# Antibody substitutions against a Neisseria transposase

The target is an IS116/IS110/IS902 family transposase from Neisseria, possibly a single domain of it.

Target sequence: MTKYGNRRIRGSLFMAALVAFKNNYFPAFTNRLKKAKKPKMLIIGALMRKILVVAFNLYKTETDFDKTRYQTA

Starting antibody Fv, numbered sequentially along each chain: VH: EVQLVQSGAEVKKPGESLKISCKGSGYLFFISTIAWVRQMPGKGLEWMGMIIPVLSAIRYSPSFQGQVTISADKSITTAYLQWSSLKASDTAMYYCARWEGRGGPYINYWGQGTLVTVSS VL: DIVMTQTPLSSPVTLGQPASISCRSSQSLLDSKGDNKLSWLQQRPGQPPRLLIYKASTRYSGVPDRFSGSGAGTDFTLKISRVEAEDVGVYYCMQELQLPRTFGGGTKVEIK

The predicted pose of the binder on its target:
Amino acid sequence: MTKYGNRRIRGSLFMAALVAFKNNYFPAFTNRLKKAKKPKMLIIGALMRKILVVAFNLYKTETDFDKTRYQTA
Amino acid sequence: EVQLVQSGAEVKKPGESLKISCKGSGYLFFISTIAWVRQMPGKGLEWMGMIIPVLSAIRYSPSFQGQVTISADKSITTAYLQWSSLKASDTAMYYCARWEGRGGPYINYWGQGTLVTVSS
Amino acid sequence: DIVMTQTPLSSPVTLGQPASISCRSSQSLLDSKGDNKLSWLQQRPGQPPRLLIYKASTRYSGVPDRFSGSGAGTDFTLKISRVEAEDVGVYYCMQELQLPRTFGGGTKVEIK
């Protein structure tokens, strides 16, 4: 896996996390970190990871994930 | 509010290249599934493939694998559908649409369509 | 690929009367969460498709209650309780269980 590919995905996640923070798209998640008095940039980093998990789960849902659950051999 | 705005109609000749666009605005376009759907004149709907822009994750229908390229720009606000060499049989209306594959209520938006006409 | 079969091909209806559209899939659309991954789309003349029903029976926001979906597994039905002039168009079922997404062949609803 190339260094360039990882940087592109990280940049995209950072932009998405900034939008999600500004618009409070993950209020329960963000509020928990604010109660723990985390700095804004740490909250942004945590949102990047959350968005990646959400995006990966979307990808799994879109790509035949249910068939692998029903494989017998 | 999420809106999908597609590039304008195209009149092309066989063998020419073409890249059409679908620009998202508002809501989490970055982590949405953006699909391309073809409708040939007088025919039904055909799912061509999809992209999740934040991941650059692309999947094609087997019928369209190798026939088109789906991509997104670096800012991940625009998805593209492109041909390296158009055929007359590529004449169709092309829609982009936003789906989420989970079982909850989702905003579902379709672009206005891009008519592509390929004729000698 | 999951094959979707729609009937009828054309449904001419008297204004104010009901219409019923059938959709059958080549395999069950029930996912592991118990949702039937079947959507209904409407395409009015000259317009892009729009979502009417998802998960077989859930009406999308802003869709009039004269549209209802039912069915499970492999057999699904879209009903329009009283057809209005604005309901003219082509209706498609679409499976959302797996890739590639696949559509029924469409049912044209028209006023006779």

The structures here are computed, so every effect on binding is a prediction rather than a measurement.

1. The first variant changes heavy-chain leucine 28 to phenylalanine in CDR-H1, where the leucine has no stable contact with the target. Predicted binding is greatly improved, and this becomes the working design. The antibody shifts, and Phe28 settles against target Ala16, Val19, Ala20, Tyr25, Phe26 and Ile51, probably filling a hydrophobic pocket. The backbones of heavy-chain Tyr27 and Val54 gain hydrogen bonds to target Tyr25 and Ser12, respectively.

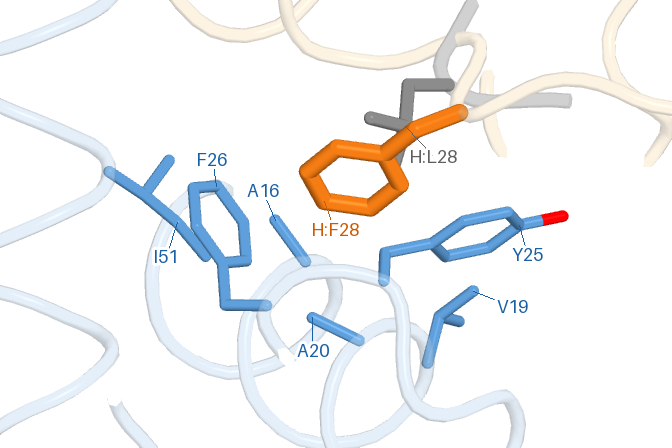
Heavy-chain leucine 28 (old side chain, gray) to phenylalanine (new, orange), with target Ala16, Val19, Ala20, Tyr25, Phe26 and Ile51 (blue). Here and below, any dashes link polar atoms that lie close in one sampled model; the text counts only contacts that most of the models share.

2. Light-chain arginine 101 to serine replaces a CDR-L3 residue that forms a salt bridge with target Glu62 and hydrogen-bonds to its backbone. The calculation disfavors the substitution, so arginine stays. Serine makes no lasting contact, presumably because it is too short and lacks the complementary charge.

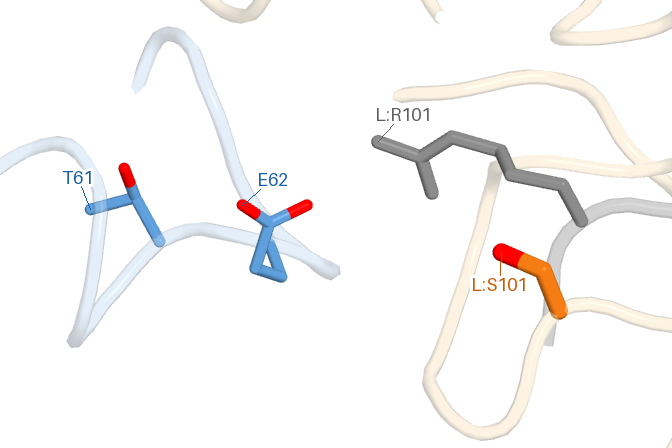
Light-chain arginine 101 to serine, with target Thr61 and Glu62.

3. Heavy-chain phenylalanine 28 to isoleucine exchanges the ring lying among target Ala16, Val19, Phe26 and their neighbors for a branched side chain. The modelled interface deteriorates sharply. The pose moves, Ile28 fails to engage, and heavy-chain Phe30 loses target Met15. Hydrophobicity alone seems insufficient for this pocket.

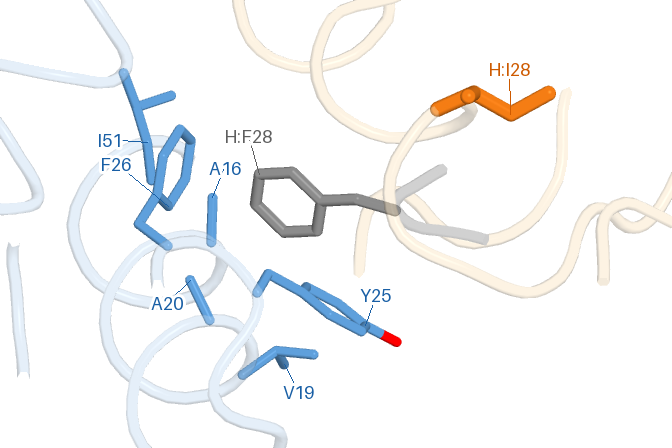
Heavy-chain phenylalanine 28 to isoleucine, with target Ala16, Val19, Ala20, Tyr25, Phe26 and Ile51.

4. In CDR-H2, heavy-chain proline 53 to glutamine alters a residue that only grazes target Ser12. This is predicted to be very damaging. No reliable binding arrangement emerges, so there are no new contacts to interpret. Proline's rigid ring may help shape the loop for its neighbors.

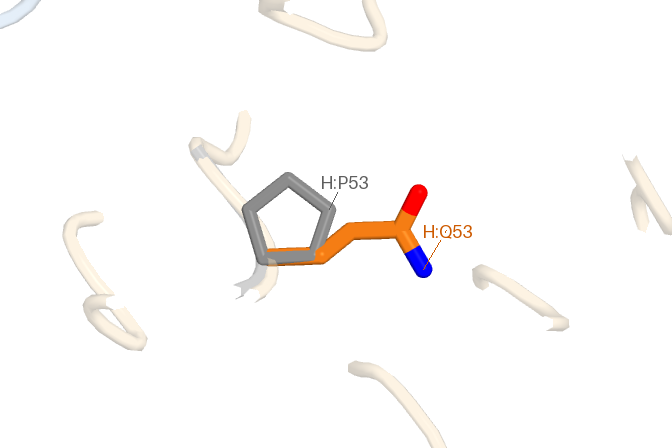
Heavy-chain proline 53 to glutamine, with no target residue near enough to draw.

5. Heavy-chain isoleucine 52 to tryptophan enlarges a CDR-H2 side chain resting on the target helix at Leu58 and Tyr59. Predicted binding is reduced. Tryptophan keeps those partners and adds target Glu62 and Thr63, so the contacts do not explain the result. Its bulk may be awkward to accommodate.

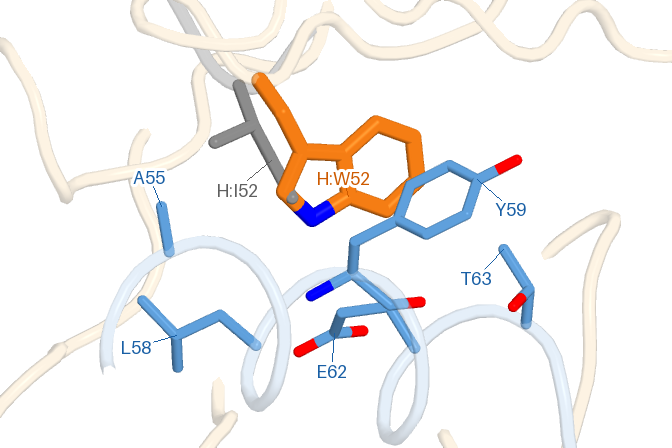
Heavy-chain isoleucine 52 to tryptophan, with target Ala55, Leu58, Tyr59, Glu62 and Thr63.

6. Heavy-chain tyrosine 27 to valine changes a CDR-H1 residue whose backbone hydrogen-bonds to target Tyr25. The variant is strongly disfavored by the calculation. Valine lies against Tyr25, but the antibody moves and heavy-chain Phe28 loses target Ala16, Val19 and Ile51. The cost probably comes from unseating that neighboring ring.

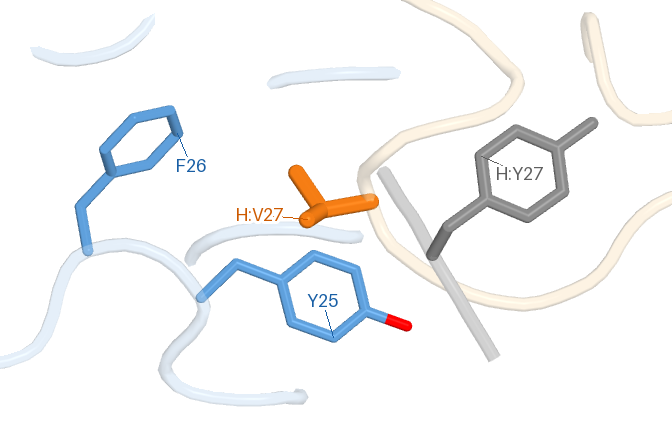
Heavy-chain tyrosine 27 to valine, with target Tyr25 and Phe26 and the old binder overlaid on the new pose.

7. Also in CDR-H1, heavy-chain serine 32 to leucine replaces a small residue in faint contact with target Leu58. A large reduction in predicted binding follows. Leucine finds no steady partner, and in the altered pose heavy-chain Phe28 loses target Ala16, Val19 and Ala20, again suggesting indirect harm at the pocket.

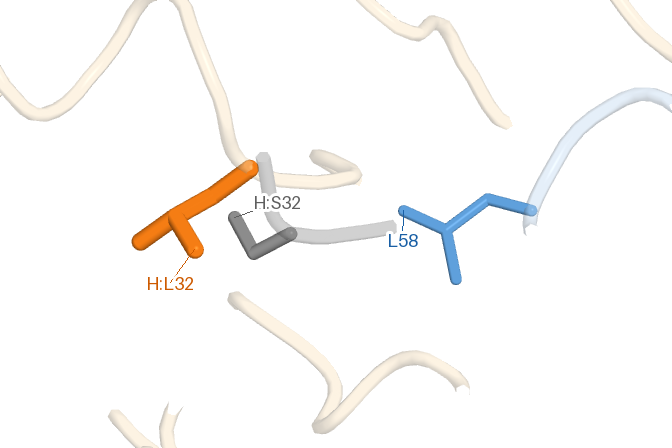
Heavy-chain serine 32 to leucine, with target Leu58.

8. Heavy-chain serine 32 to phenylalanine puts a ring at that same position beside target Leu58. Predicted binding is essentially unchanged, and serine is retained. Phe32 has no stable target contact. Heavy-chain Thr33 gains a hydrogen bond to target Glu62 and heavy-chain Trp99 packs against it, while heavy-chain Ile52 loses Leu58. These changes may cancel, and size alone cannot explain why leucine fares so differently.

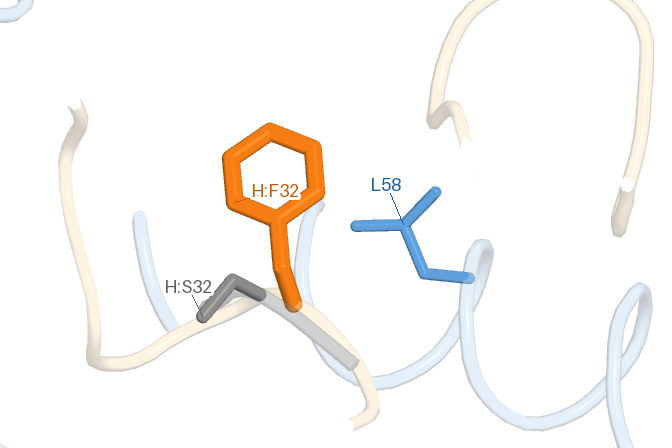
Heavy-chain serine 32 to phenylalanine, with target Leu58.

9. Heavy-chain valine 54 to proline alters a CDR-H2 residue that touches target Ser12 and Leu13 and hydrogen-bonds to Ser12 through its backbone. The substitution is predicted to be severely damaging. The model cannot place the antibody with confidence. Proline restricts the backbone and lacks an amide hydrogen, either of which could disrupt this contact.

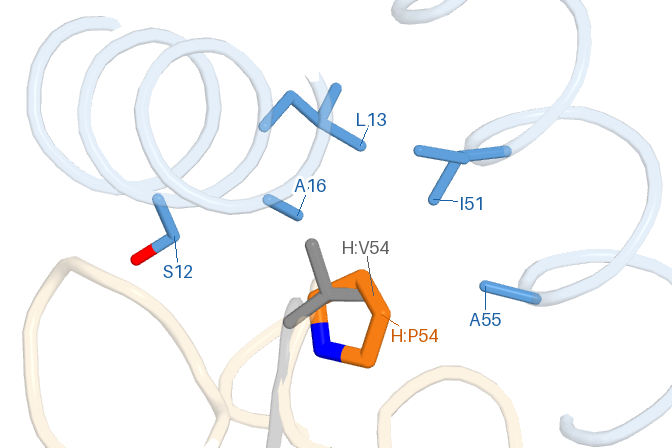
Heavy-chain valine 54 to proline, with target Ser12, Leu13, Ala16, Ile51 and Ala55.

10. Heavy-chain threonine 33 to glycine removes a CDR-H1 side chain that leans on target Glu62. The modelled interface deteriorates. Glycine only brushes target Leu58, the pose changes, and light-chain Leu99 parts from target Thr63. Threonine may help position the antibody along this helix.

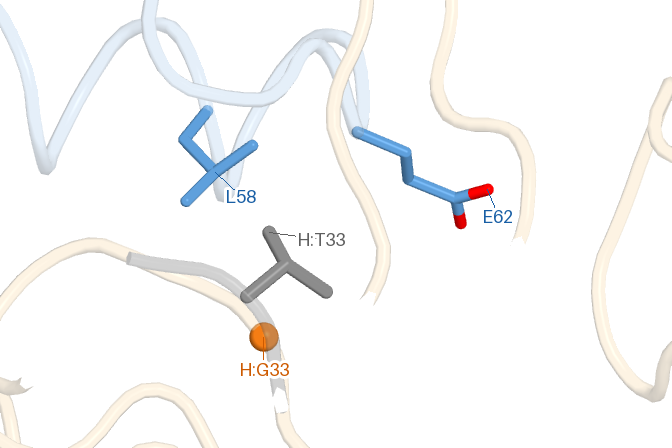
Heavy-chain threonine 33 to glycine, with target Leu58 and Glu62.

11. Heavy-chain phenylalanine 28 to tyrosine adds a hydroxyl to the ring in the pocket around target Val19, Phe26 and Ile51. Predicted binding is greatly reduced, and no trustworthy pose results. The largely nonpolar pocket may offer the hydroxyl neither room nor a hydrogen-bond partner.

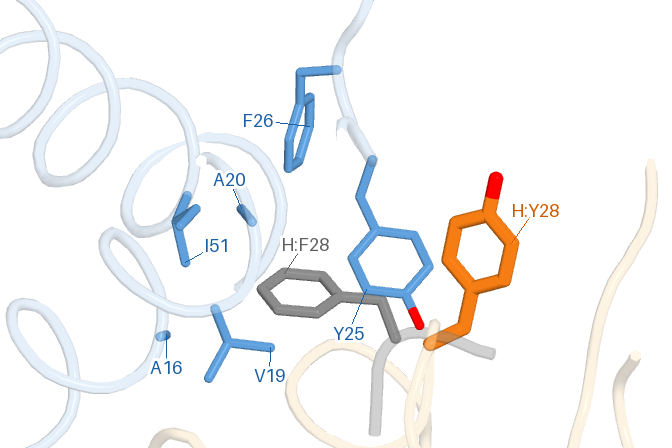
Heavy-chain phenylalanine 28 to tyrosine, overlaid on the earlier pose, with target Ala16, Val19, Ala20, Tyr25, Phe26 and Ile51.

12. Heavy-chain phenylalanine 30 to isoleucine replaces the CDR-H1 ring covering target Met15, Ala16 and Val19. The calculation heavily disfavors it and leaves the antibody's placement uncertain. A broad ring plausibly covers this helical surface better than a shorter, branched side chain.

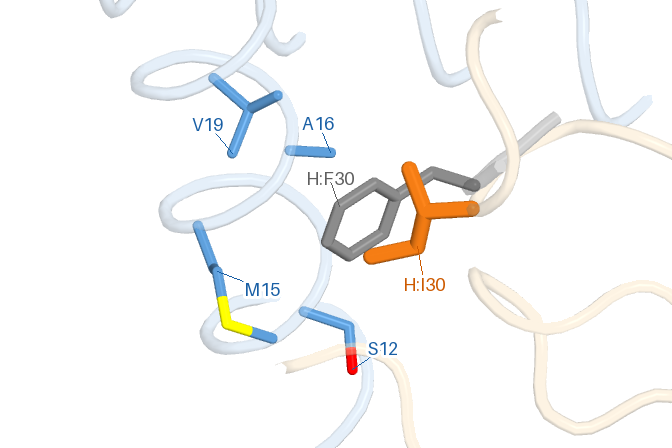
Heavy-chain phenylalanine 30 to isoleucine, with target Ser12, Met15, Ala16 and Val19.

13. Heavy-chain isoleucine 31 to lysine introduces a charge where CDR-H1 meets target Val54 and Ala55. The modelled interface deteriorates badly. Lysine retains only target Val54, the antibody shifts, and heavy-chain Phe28 loses target Ala16 and Val19. This nonpolar patch is probably a poor home for a charged group.

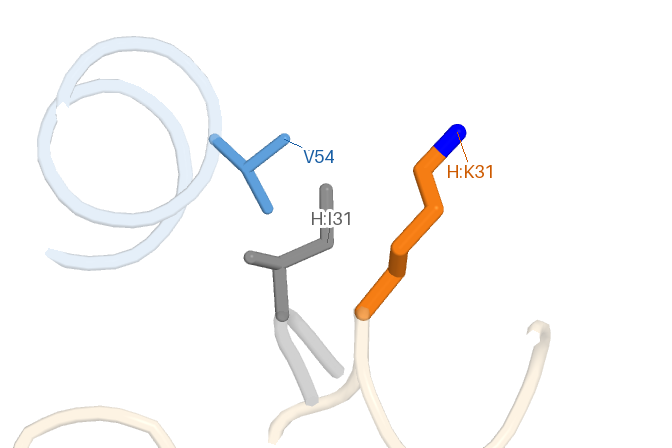
Heavy-chain isoleucine 31 to lysine, with target Val54 and the old binder overlaid on the new pose.

14. Heavy-chain arginine 59 to tyrosine changes a CDR-H2 residue lying against target Thr63. Predicted binding is much reduced. Tyrosine makes no persistent contact, and as the pose moves, light-chain Gln98 gains target Phe65 while light-chain Leu99 loses Thr63. Arginine's flexible reach may fit here better than a rigid ring.

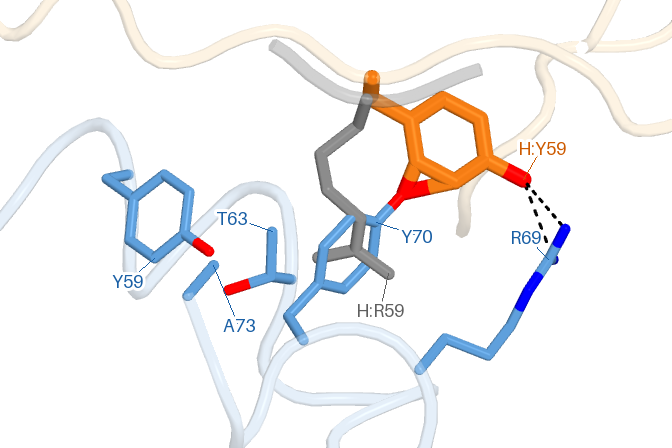
Heavy-chain arginine 59 to tyrosine, with target Tyr59, Thr63, Arg69, Tyr70 and Ala73.

15. Heavy-chain serine 56 to aspartate adds a charge at a CDR-H2 position with no regular target partner. The modelled interface improves, and the substitution joins Phe28 in the working design. Asp56 rests against target Arg8 and forms a salt bridge with it, the likely source of the gain.

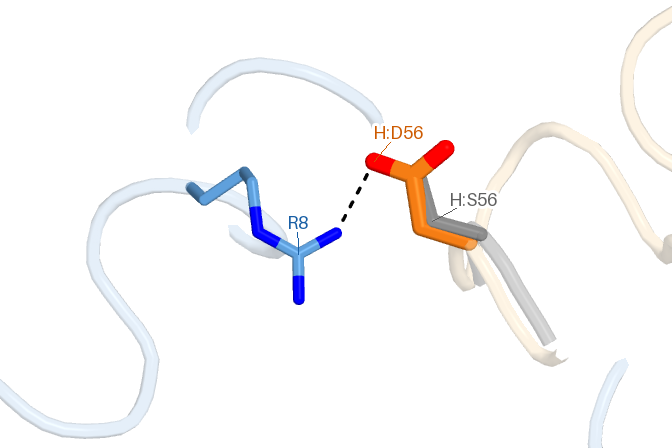
Heavy-chain serine 56 to aspartate, with target Arg8.

16. In CDR-H3, heavy-chain glycine 104 to aspartate changes another residue with no stable target contact. This is predicted to be advantageous and is carried forward. Asp104 does not engage the target either, but heavy-chain Arg102 gains a hydrogen bond to the backbone of target Asp64, and the light-chain Ser32 backbone gains one to target Asp66. The benefit may come from loop adjustments, apparently outweighing a new like-charge approach between light-chain Asp31 and target Asp66.

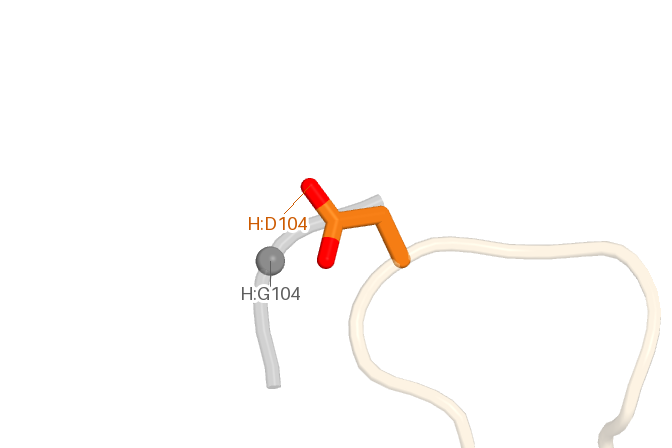
Heavy-chain glycine 104 to aspartate, with no target residue near enough to draw.

17. Heavy-chain glycine 103 to alanine adds a methyl group where CDR-H3 skims target Thr61 and Glu62. It is predicted to be tolerated with no clear gain, so glycine stays. The alanine backbone hydrogen-bonds to Glu62, and heavy-chain Arg102 trades its hydrogen bond with target Asp64 for a salt bridge. Both the light-chain hydrogen bond and the like-charge approach to target Asp66 disappear, so gains and losses may balance.

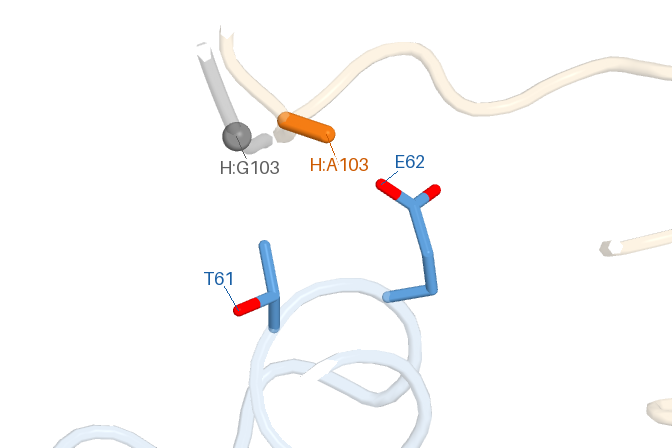
Heavy-chain glycine 103 to alanine, with target Thr61 and Glu62.

18. Heavy-chain phenylalanine 28 to isoleucine returns, now with both new aspartates present and the old ring still among target Ala16, Val19, Phe26 and their neighbors. The calculation strongly disfavors it. Ile28 holds no steady contact, the antibody shifts, and heavy-chain Phe30 loses target Met15 and Val19. The aspartates apparently cannot compensate for the missing ring.

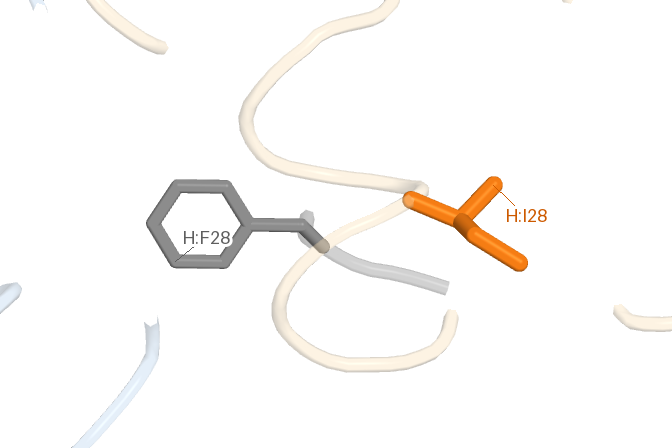
Heavy-chain phenylalanine 28 to isoleucine, with the old binder overlaid on the new pose and no target residue near enough to draw.

The best design overall is variant 16, which carries three heavy-chain substitutions: leucine 28 to phenylalanine, serine 56 to aspartate and glycine 104 to aspartate. Its predicted binding is greatly improved over the start, and its interface is modelled with confidence.

Final sequence: VH: EVQLVQSGAEVKKPGESLKISCKGSGYFFFISTIAWVRQMPGKGLEWMGMIIPVLDAIRYSPSFQGQVTISADKSITTAYLQWSSLKASDTAMYYCARWEGRGDPYINYWGQGTLVTVSS VL: DIVMTQTPLSSPVTLGQPASISCRSSQSLLDSKGDNKLSWLQQRPGQPPRLLIYKASTRYSGVPDRFSGSGAGTDFTLKISRVEAEDVGVYYCMQELQLPRTFGGGTKVEIK

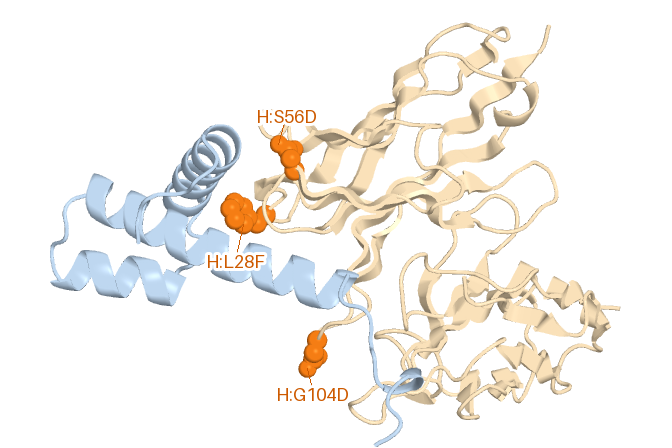
The final complex, with the target pale blue, the binder pale orange and side chains that differ from the start as orange spheres.

Against this target, the predictions favor a hydrophobic CDR-H1 anchored by heavy-chain Phe28, which far outperforms leucine, isoleucine and tyrosine at the pocket around target Val19, Phe26 and Ile51. Heavy-chain Phe30 adds an aromatic face, while heavy-chain Ile31, Ile52 and Val54 lay moderately sized nonpolar side chains on the target helices.

Around that core, the calculation prefers complementary charges: heavy-chain Asp56 for target Arg8, and light-chain Arg101 for target Glu62. It also favors heavy-chain Thr33 beside target Glu62, heavy-chain Arg59 against target Thr63, and heavy-chain Asp104, which seems to act indirectly.

On the heavy chain, the predictions argue against lysine at 31, tryptophan at 52, glutamine at 53 and proline at 54. They also disfavor valine at 27 and leucine at 32, both of which partly dislodge Phe28. Extra contacts elsewhere are not expected to help if that ring loses its seat.